The target is a DUF493 domain-containing protein from Chlorobiales, and the sequence used here may be just one domain of it. Its site combines helical surface, strands and loops, including the C-terminal tail. The binder is a nanobody, numbered sequentially along its chain rather than by an antibody scheme. All structures and effects come from computed models and their interface scores, with no experiment behind them.

Target sequence: MKDISFDRLQARLDEEKYPSPFVFKFIAPLERVNDVIKIFNPSPVTTKSSRNGNYISVTAELEMHSSSEIISIYRAASAIDGVILL

Starting nanobody: QVQLVESGGGLVQAGGSLRLSCAASGRTFDILTMAWFRQAPGKEREFVAAVDIVGRILYADSVKGRFTISRDNAKNTVFLQMNSLKPEDTAVYYCAANTGFGPSIEFFGADYWGQGTQVTVSS

Folding the sequences together gives this model.
């Protein structure tokens, strides 16, 4: 896992008004999709397979209460090998 | 409040190369991921390539090894280098961007889209 700074993203997210709906979209290899879904437990997610079935999109719309909450989810997803923050 | 403008499309012979560019303007700090999609006549729009905020890259299987996506954050520009082009690559290519606060909930979709640039590969 790379050590990734989200400071600029957080500064931008701090300008938004909370609470606010936010849509998370991740693409995961089939073998990693459950790790991504666990980030959102117990909140439901929607999944869709790629044409070949090798990748799964995970979409979650959540009510976010702060920029820190959004960044926490991005940090968790970025720690999973092969996951794309879409 | 993000505008995307594609360029670099055109007519090319099979086996040839093109480089597409997409310049973002407006609230470009909002952008998390930039991507390319394409739509051939009579077909649904399909994912081509994406580069996320941390630099991770994904390609559709149909373009792996032939296309390369890259991003110049200083210029808020994304590129698609297309090599070994085939007639089946003929499509309108769209630049796309996600911000998380946009209206789209589509699973392989985006919040903002460019106007598209035509790529035609003749046999």

At the start, the nanobody's CDR1 meets target L9 and R12, CDR2 lies along the tail at target I84 and L85, and CDR3 reaches from target F22 to the strand around K48. Every substitution below is in the binder.

The first mutant is V54→Y, at a CDR2 valine that packs against target I4 and F6. The predicted effect is strongly negative, and the starting design remains the running best. No reliable pose emerges, perhaps because a rigid aromatic ring is too large for this spot.

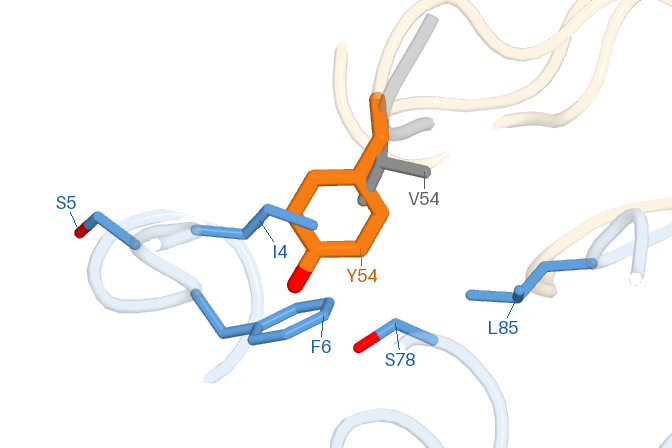
V54→Y, laid onto the earlier pose near target I4, F6 and S78, with the old side chain gray, the new one orange and target residues blue. Dashes in these pictures mark polar contacts in a single prediction; the text counts only contacts that most of the models share.

F108→W replaces a CDR3 phenylalanine lying against target I27, K48, S49, S50 and S57. This mutant is predicted to bind more tightly and becomes the running best. The tryptophan keeps only I27 as a partner, while binder L32 gains target F22 and binder I53 forms a backbone hydrogen bond with target L85. Other contacts disappear, so the gain may reflect an overall adjustment more than local packing.

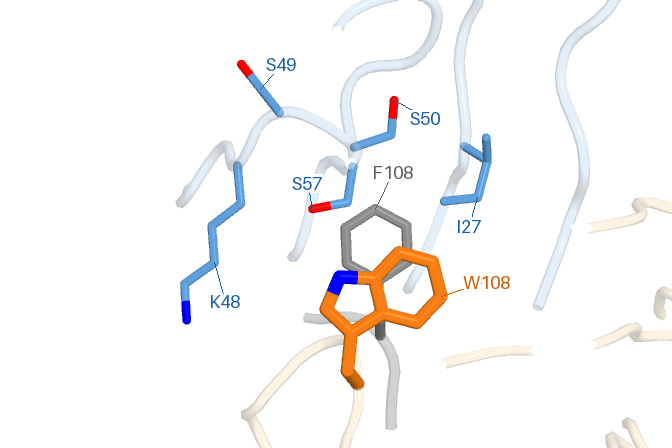
F108→W beside target I27, K48, S49, S50 and S57.

Next, R56→N in CDR2 is paired with G100→L in CDR3. The arginine hydrogen-bonds to the backbone of target V83, and the glycine to that of target V23. The modelled interaction gets stronger, and both substitutions are kept. The pose shifts: the asparagine bonds to the backbone of target S78, and the leucine settles against target L9, L13 and F22. Covering that hydrophobic patch is a plausible benefit, although the two changes are not separated.

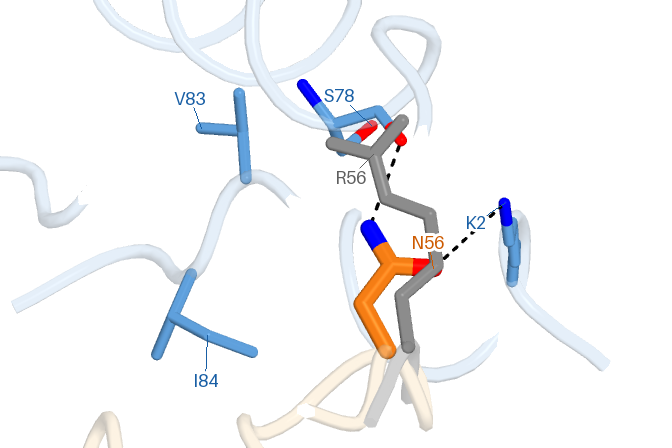
R56→N near target S78, V83 and I84, with the old binder laid onto the new pose.

R27→K, N98→S and F101→E come together. In CDR1, R27 sits near the like charge of target R12; in CDR3, N98 packs against target L86, and F101 against target R12, L13, E16 and F22. The mutant is far inferior by the score and is dropped. The lysine has no stable partner and the serine only grazes L86. The glutamate forms a salt bridge with R12, but binder D30 loses its own, and the aromatic cover over L13 and F22 is gone. An exposed ion pair probably cannot repay that loss.

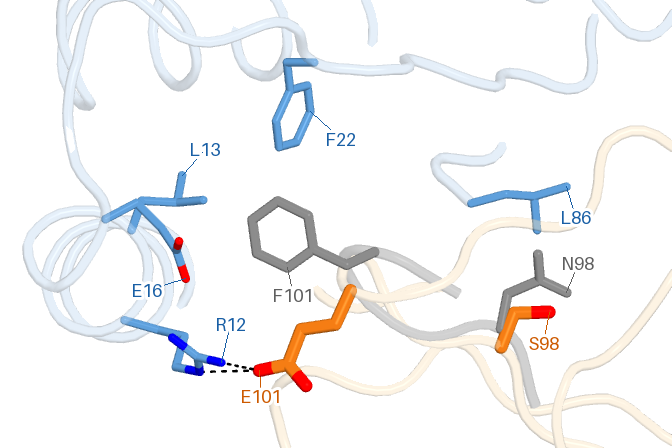
F101→E and N98→S with target R12, L13, E16, F22 and L86.

Another mutant combines D52→W, V54→Q, F101→Y and I105→E. In CDR2, D52 packs against target L85 and hydrogen-bonds to its backbone, while V54 touches target K2 and F6. F101 lies as before, and I105 in CDR3 brushes target K48. Binding is predicted to be weaker, so none is retained. The tryptophan packs widely, including against target F26, Y74 and L85, but lacks the backbone bond. The tyrosine bonds to target R12 and leaves L13 and F22. Either loss could outweigh the added packing.

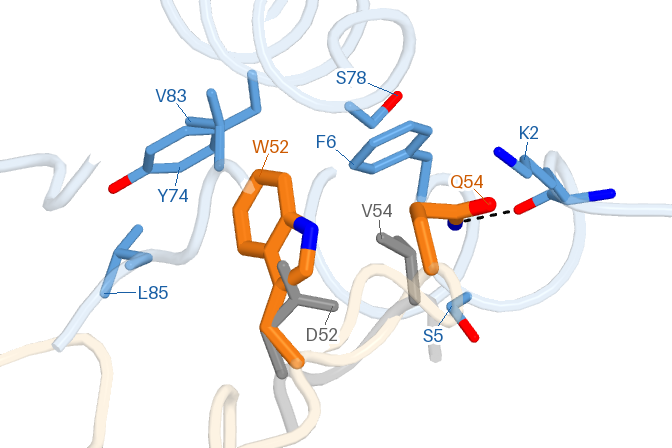
D52→W and V54→Q among target K2, F6, Y74, S78 and L85.

I53→L alters a CDR2 residue whose backbone hydrogen-bonds to target S5. The predicted effect is essentially neutral, leaving the running best in place. Leucine preserves the bond and adds packing against target S5 and L9, evidently without much benefit.

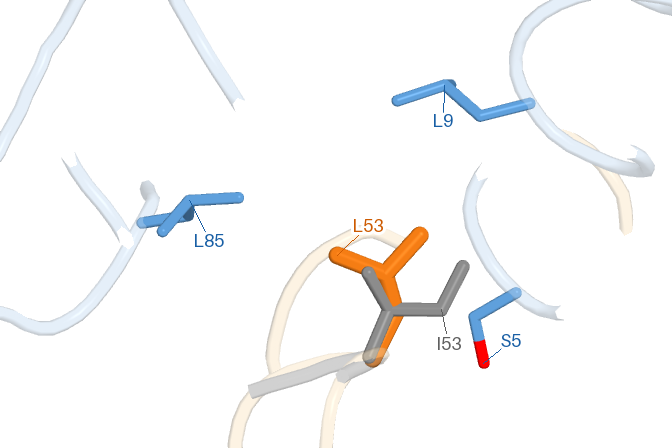
I53→L beside target S5, L9 and L85.

I53→L returns with N98→S, E106→S and A110→G in CDR3. I53 has its bond to target S5, N98 rests on target L86, and the other two have no lasting contact. This combination is superior by the score and is carried forward whole. The leucine now also reaches target L85, S98 still packs against L86, and S106 and G110 stay free of the target. These contacts hardly explain the gain, which may involve the shape of CDR3.

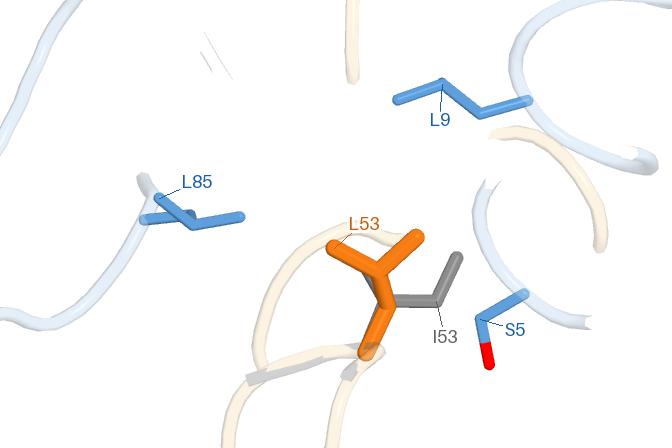
I53→L with target S5, L9 and L85.

D52→S, I57→T, S98→K and F107→P follow. D52 holds the backbone of target L85, I57 in CDR2 skims target I84, and S98 touches target L86. F107 in CDR3 spreads across target I27, K48 to S50 and Y55 to S57. The modelled interaction gets weaker, and the mutant is set aside. In a shifted pose, the serine loses the L85 bond and the proline merely grazes target K25. Giving up both a polar anchor and a broad aromatic contact is the likely cost.

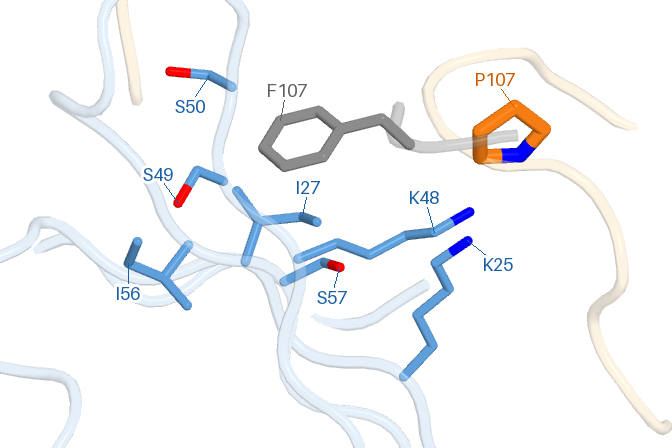
F107→P beside target I27, K48, S49, S50 and S57.

D52→Y is then paired with D111→Q, changing the aspartate bonded to target L85 and a CDR3 aspartate with no steady partner. The pair is predicted to bind far more weakly and is discarded. The model finds no dependable pose. Position 52 is the natural suspect, but this mutant cannot establish that.

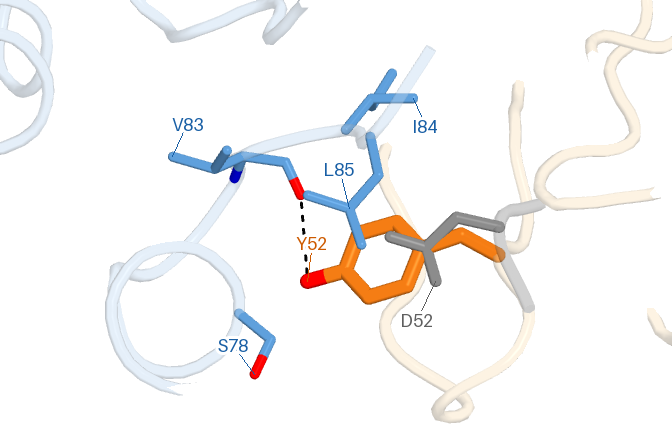
D52→Y near target S78, V83, I84 and L85.

I57→V and L58→F change neighbours in CDR2, where I57 lightly touches target I84 and L58 packs against target Y55 and I84. The predicted effect is negative, and the running best stands. Both new residues keep the same partners, while binder F107 loses target K48. The contacts give no clear reason, though the larger ring may fit less comfortably.

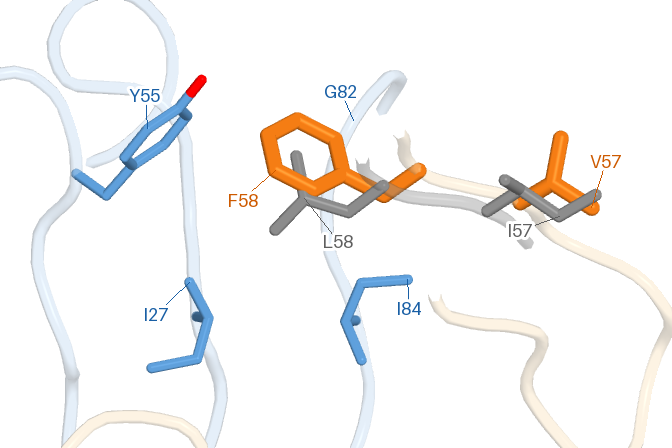
L58→F and I57→V with target I27, Y55, G82 and I84.

The next mutant carries D52→N, S98→T and S104→P. D52 bonds to target L85, S98 packs against target L86, and the backbone of S104 in CDR3 bonds to target K25. The modelled interaction becomes much weaker, so all three are dropped. The asparagine bonds to the backbone of target V83 instead, the threonine picks up that of L85, and the proline loses contact. Binder L32 and T33 also let go of L86, suggesting a disturbed grip on the tail.

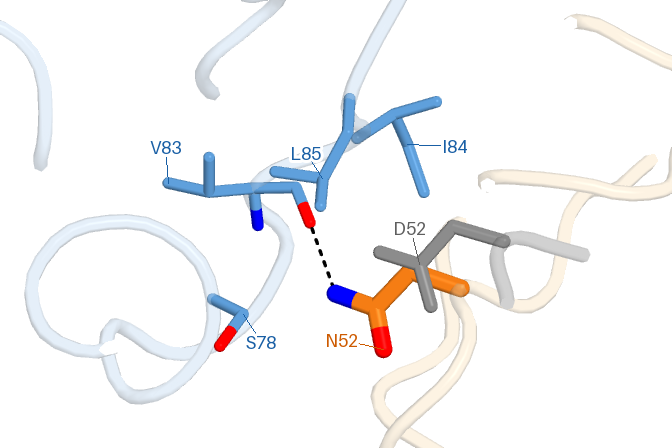
D52→N near target S78, V83, I84 and L85.

L100→N replaces the leucine lying against target L9, R12, L13 and F22. It is inferior by the score and is not kept. The asparagine hydrogen-bonds to target Y74 and the backbones of V23 and L86, and still touches F22, but leaves L9 and L13. Binder D30 also switches from target R12 to R8. Polar groups must shed water to form such bonds, so hydrophobic cover probably pays better here.

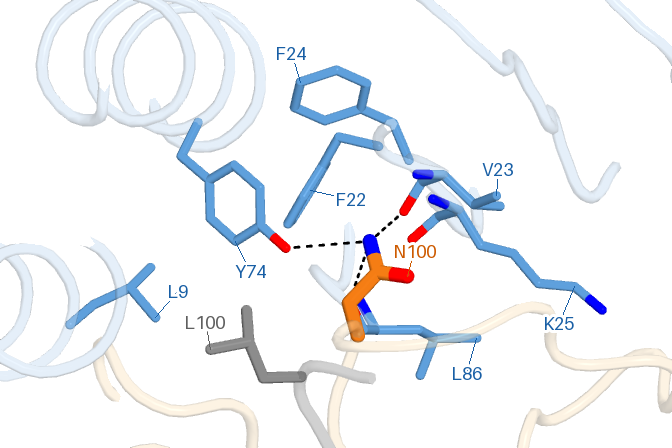
L100→N among target L9, F22, V23, Y74 and L86.

F29→E, L58→A and P103→T touch all three CDRs. F29 packs against target R12, L58 against target Y55 and I84, and P103 has no regular partner. The predicted effect is positive, making this the running best. The glutamate packs against R12 without a salt bridge, the alanine retains I84, and the threonine stays clear. A negative charge near R12 may help, as may less bulk at 58, which would fit the earlier phenylalanine result. Neither is tested alone.

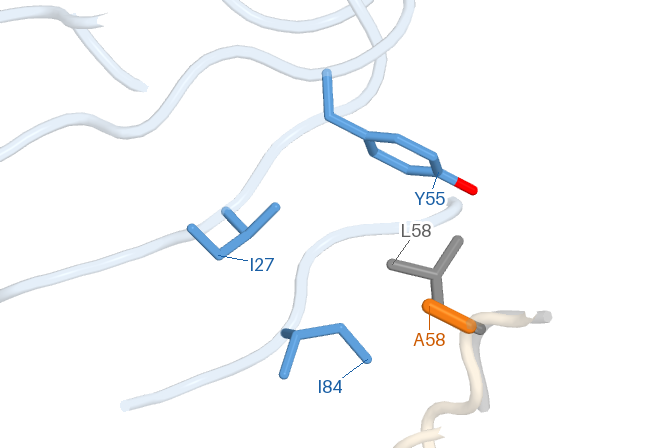
L58→A beside target I27, Y55 and I84.

D52→Y now appears by itself, replacing the aspartate that holds the backbone of target L85. Predicted binding is far weaker, and the aspartate stays. Again no trustworthy pose forms, so tyrosine alone is enough to do the damage. Since mutants carrying smaller, similar-sized and larger residues here all fare worse, the aspartate's hydrogen bond probably matters beyond simple fit.

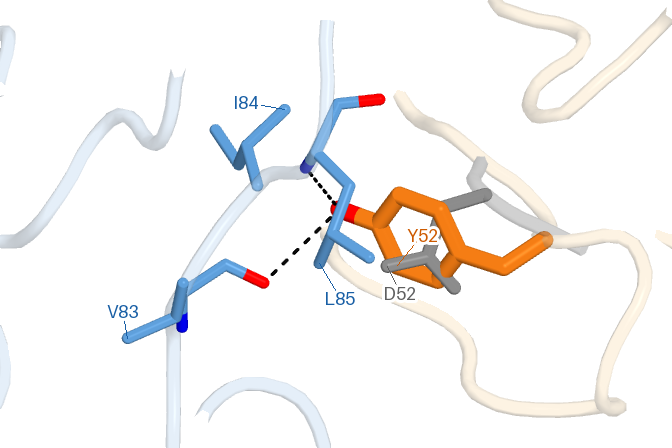
D52→Y beside target V83, I84 and L85.

I105→M changes a CDR3 residue in only faint contact with target K25. The modelled interaction is about as strong as before, and the substitution is not adopted. Methionine finds no steady partner, as might be expected at the edge of an interface.

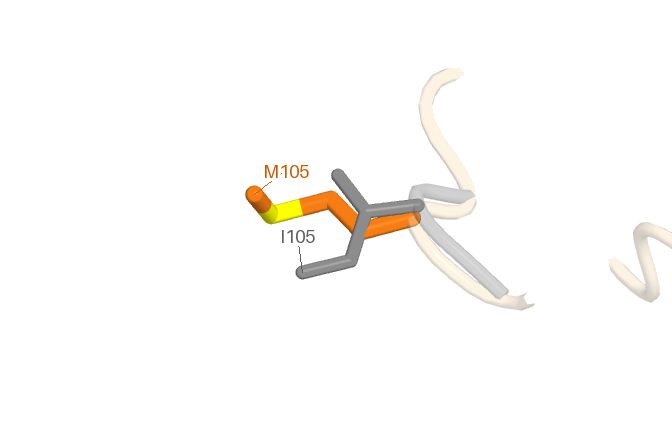
I105→M, with no target residue close enough to be drawn.

D30→Y, L32→V, V54→D and N56→W arrive together. In CDR1, D30 forms a salt bridge with target R12, and L32 packs against target L9 and L86. In CDR2, V54 touches target K2 and F6, and N56 bonds to the backbones of target S78 and V83. The predicted effect is severely negative, and the running best is unchanged. With no credible pose and so many anchors altered, blame cannot be assigned.

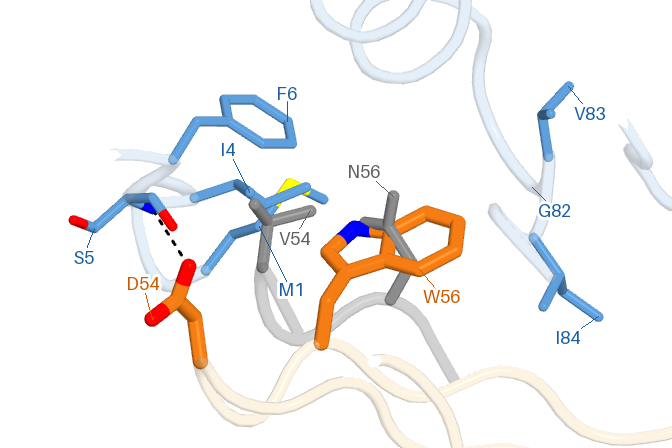
N56→W and V54→D near target I4, F6, V83 and I84.

T33→I is combined with L100→F. T33 in CDR1 bonds to the backbone of target L85 and packs against L86, while L100 covers target L9, L13 and F22. This mutant is predicted to bind much more weakly and is rejected. Isoleucine packs against target I84 and L86 but has no hydroxyl for the bond. Phenylalanine touches target L9 and R12, leaving L13 and F22. Extra hydrophobic bulk apparently cannot replace a specific fit.

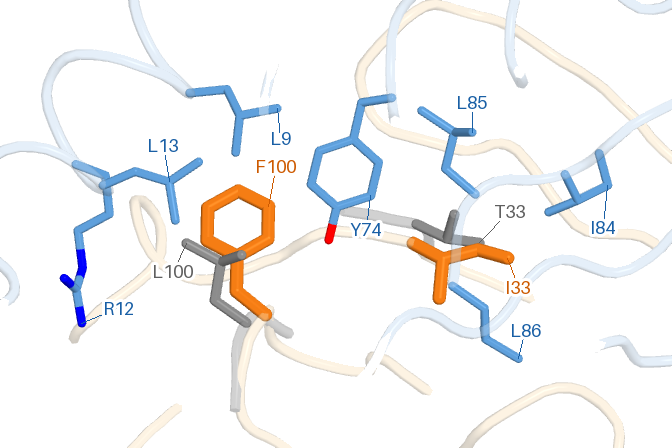
L100→F and T33→I with target L9, R12, L13, I84, L85 and L86.

The overall best design carries F29→E, I53→L, R56→N, L58→A, N98→S, G100→L, P103→T, E106→S, F108→W and A110→G. It has a confidently modelled interface and is predicted to bind far more tightly than the start.

Final nanobody: QVQLVESGGGLVQAGGSLRLSCAASGRTEDILTMAWFRQAPGKEREFVAAVDLVGNIAYADSVKGRFTISRDNAKNTVFLQMNSLKPEDTAVYYCAASTLFGTSISFWGGDYWGQGTQVTVSS

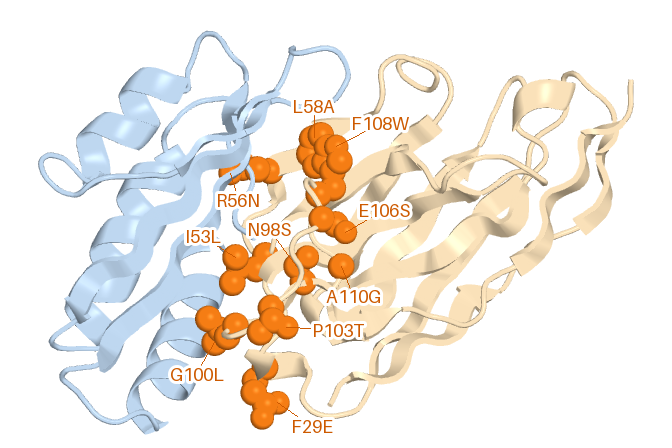
The final complex, with the target pale blue, the binder pale orange and side chains that differ from the start as orange spheres.

For this target, the predictions favor compact polar side chains that hydrogen-bond to exposed backbone: binder D52 and T33 at target L85, and binder N56 at target S78 and V83. They favor hydrophobic cover for target L9, L13 and F22, supplied by binder L100 with L32 and F101 alongside, and aromatic rings at binder 107 and 108 over target I27 and Y55. The preferred design also places acidic binder residues 29 and 30 near target R12, valine at 54 against target F6, and a small residue at 58 beside target I84. The clearest things to avoid, each tested alone, are tyrosine at binder 52 or 54 and a polar asparagine in place of the leucine at 100.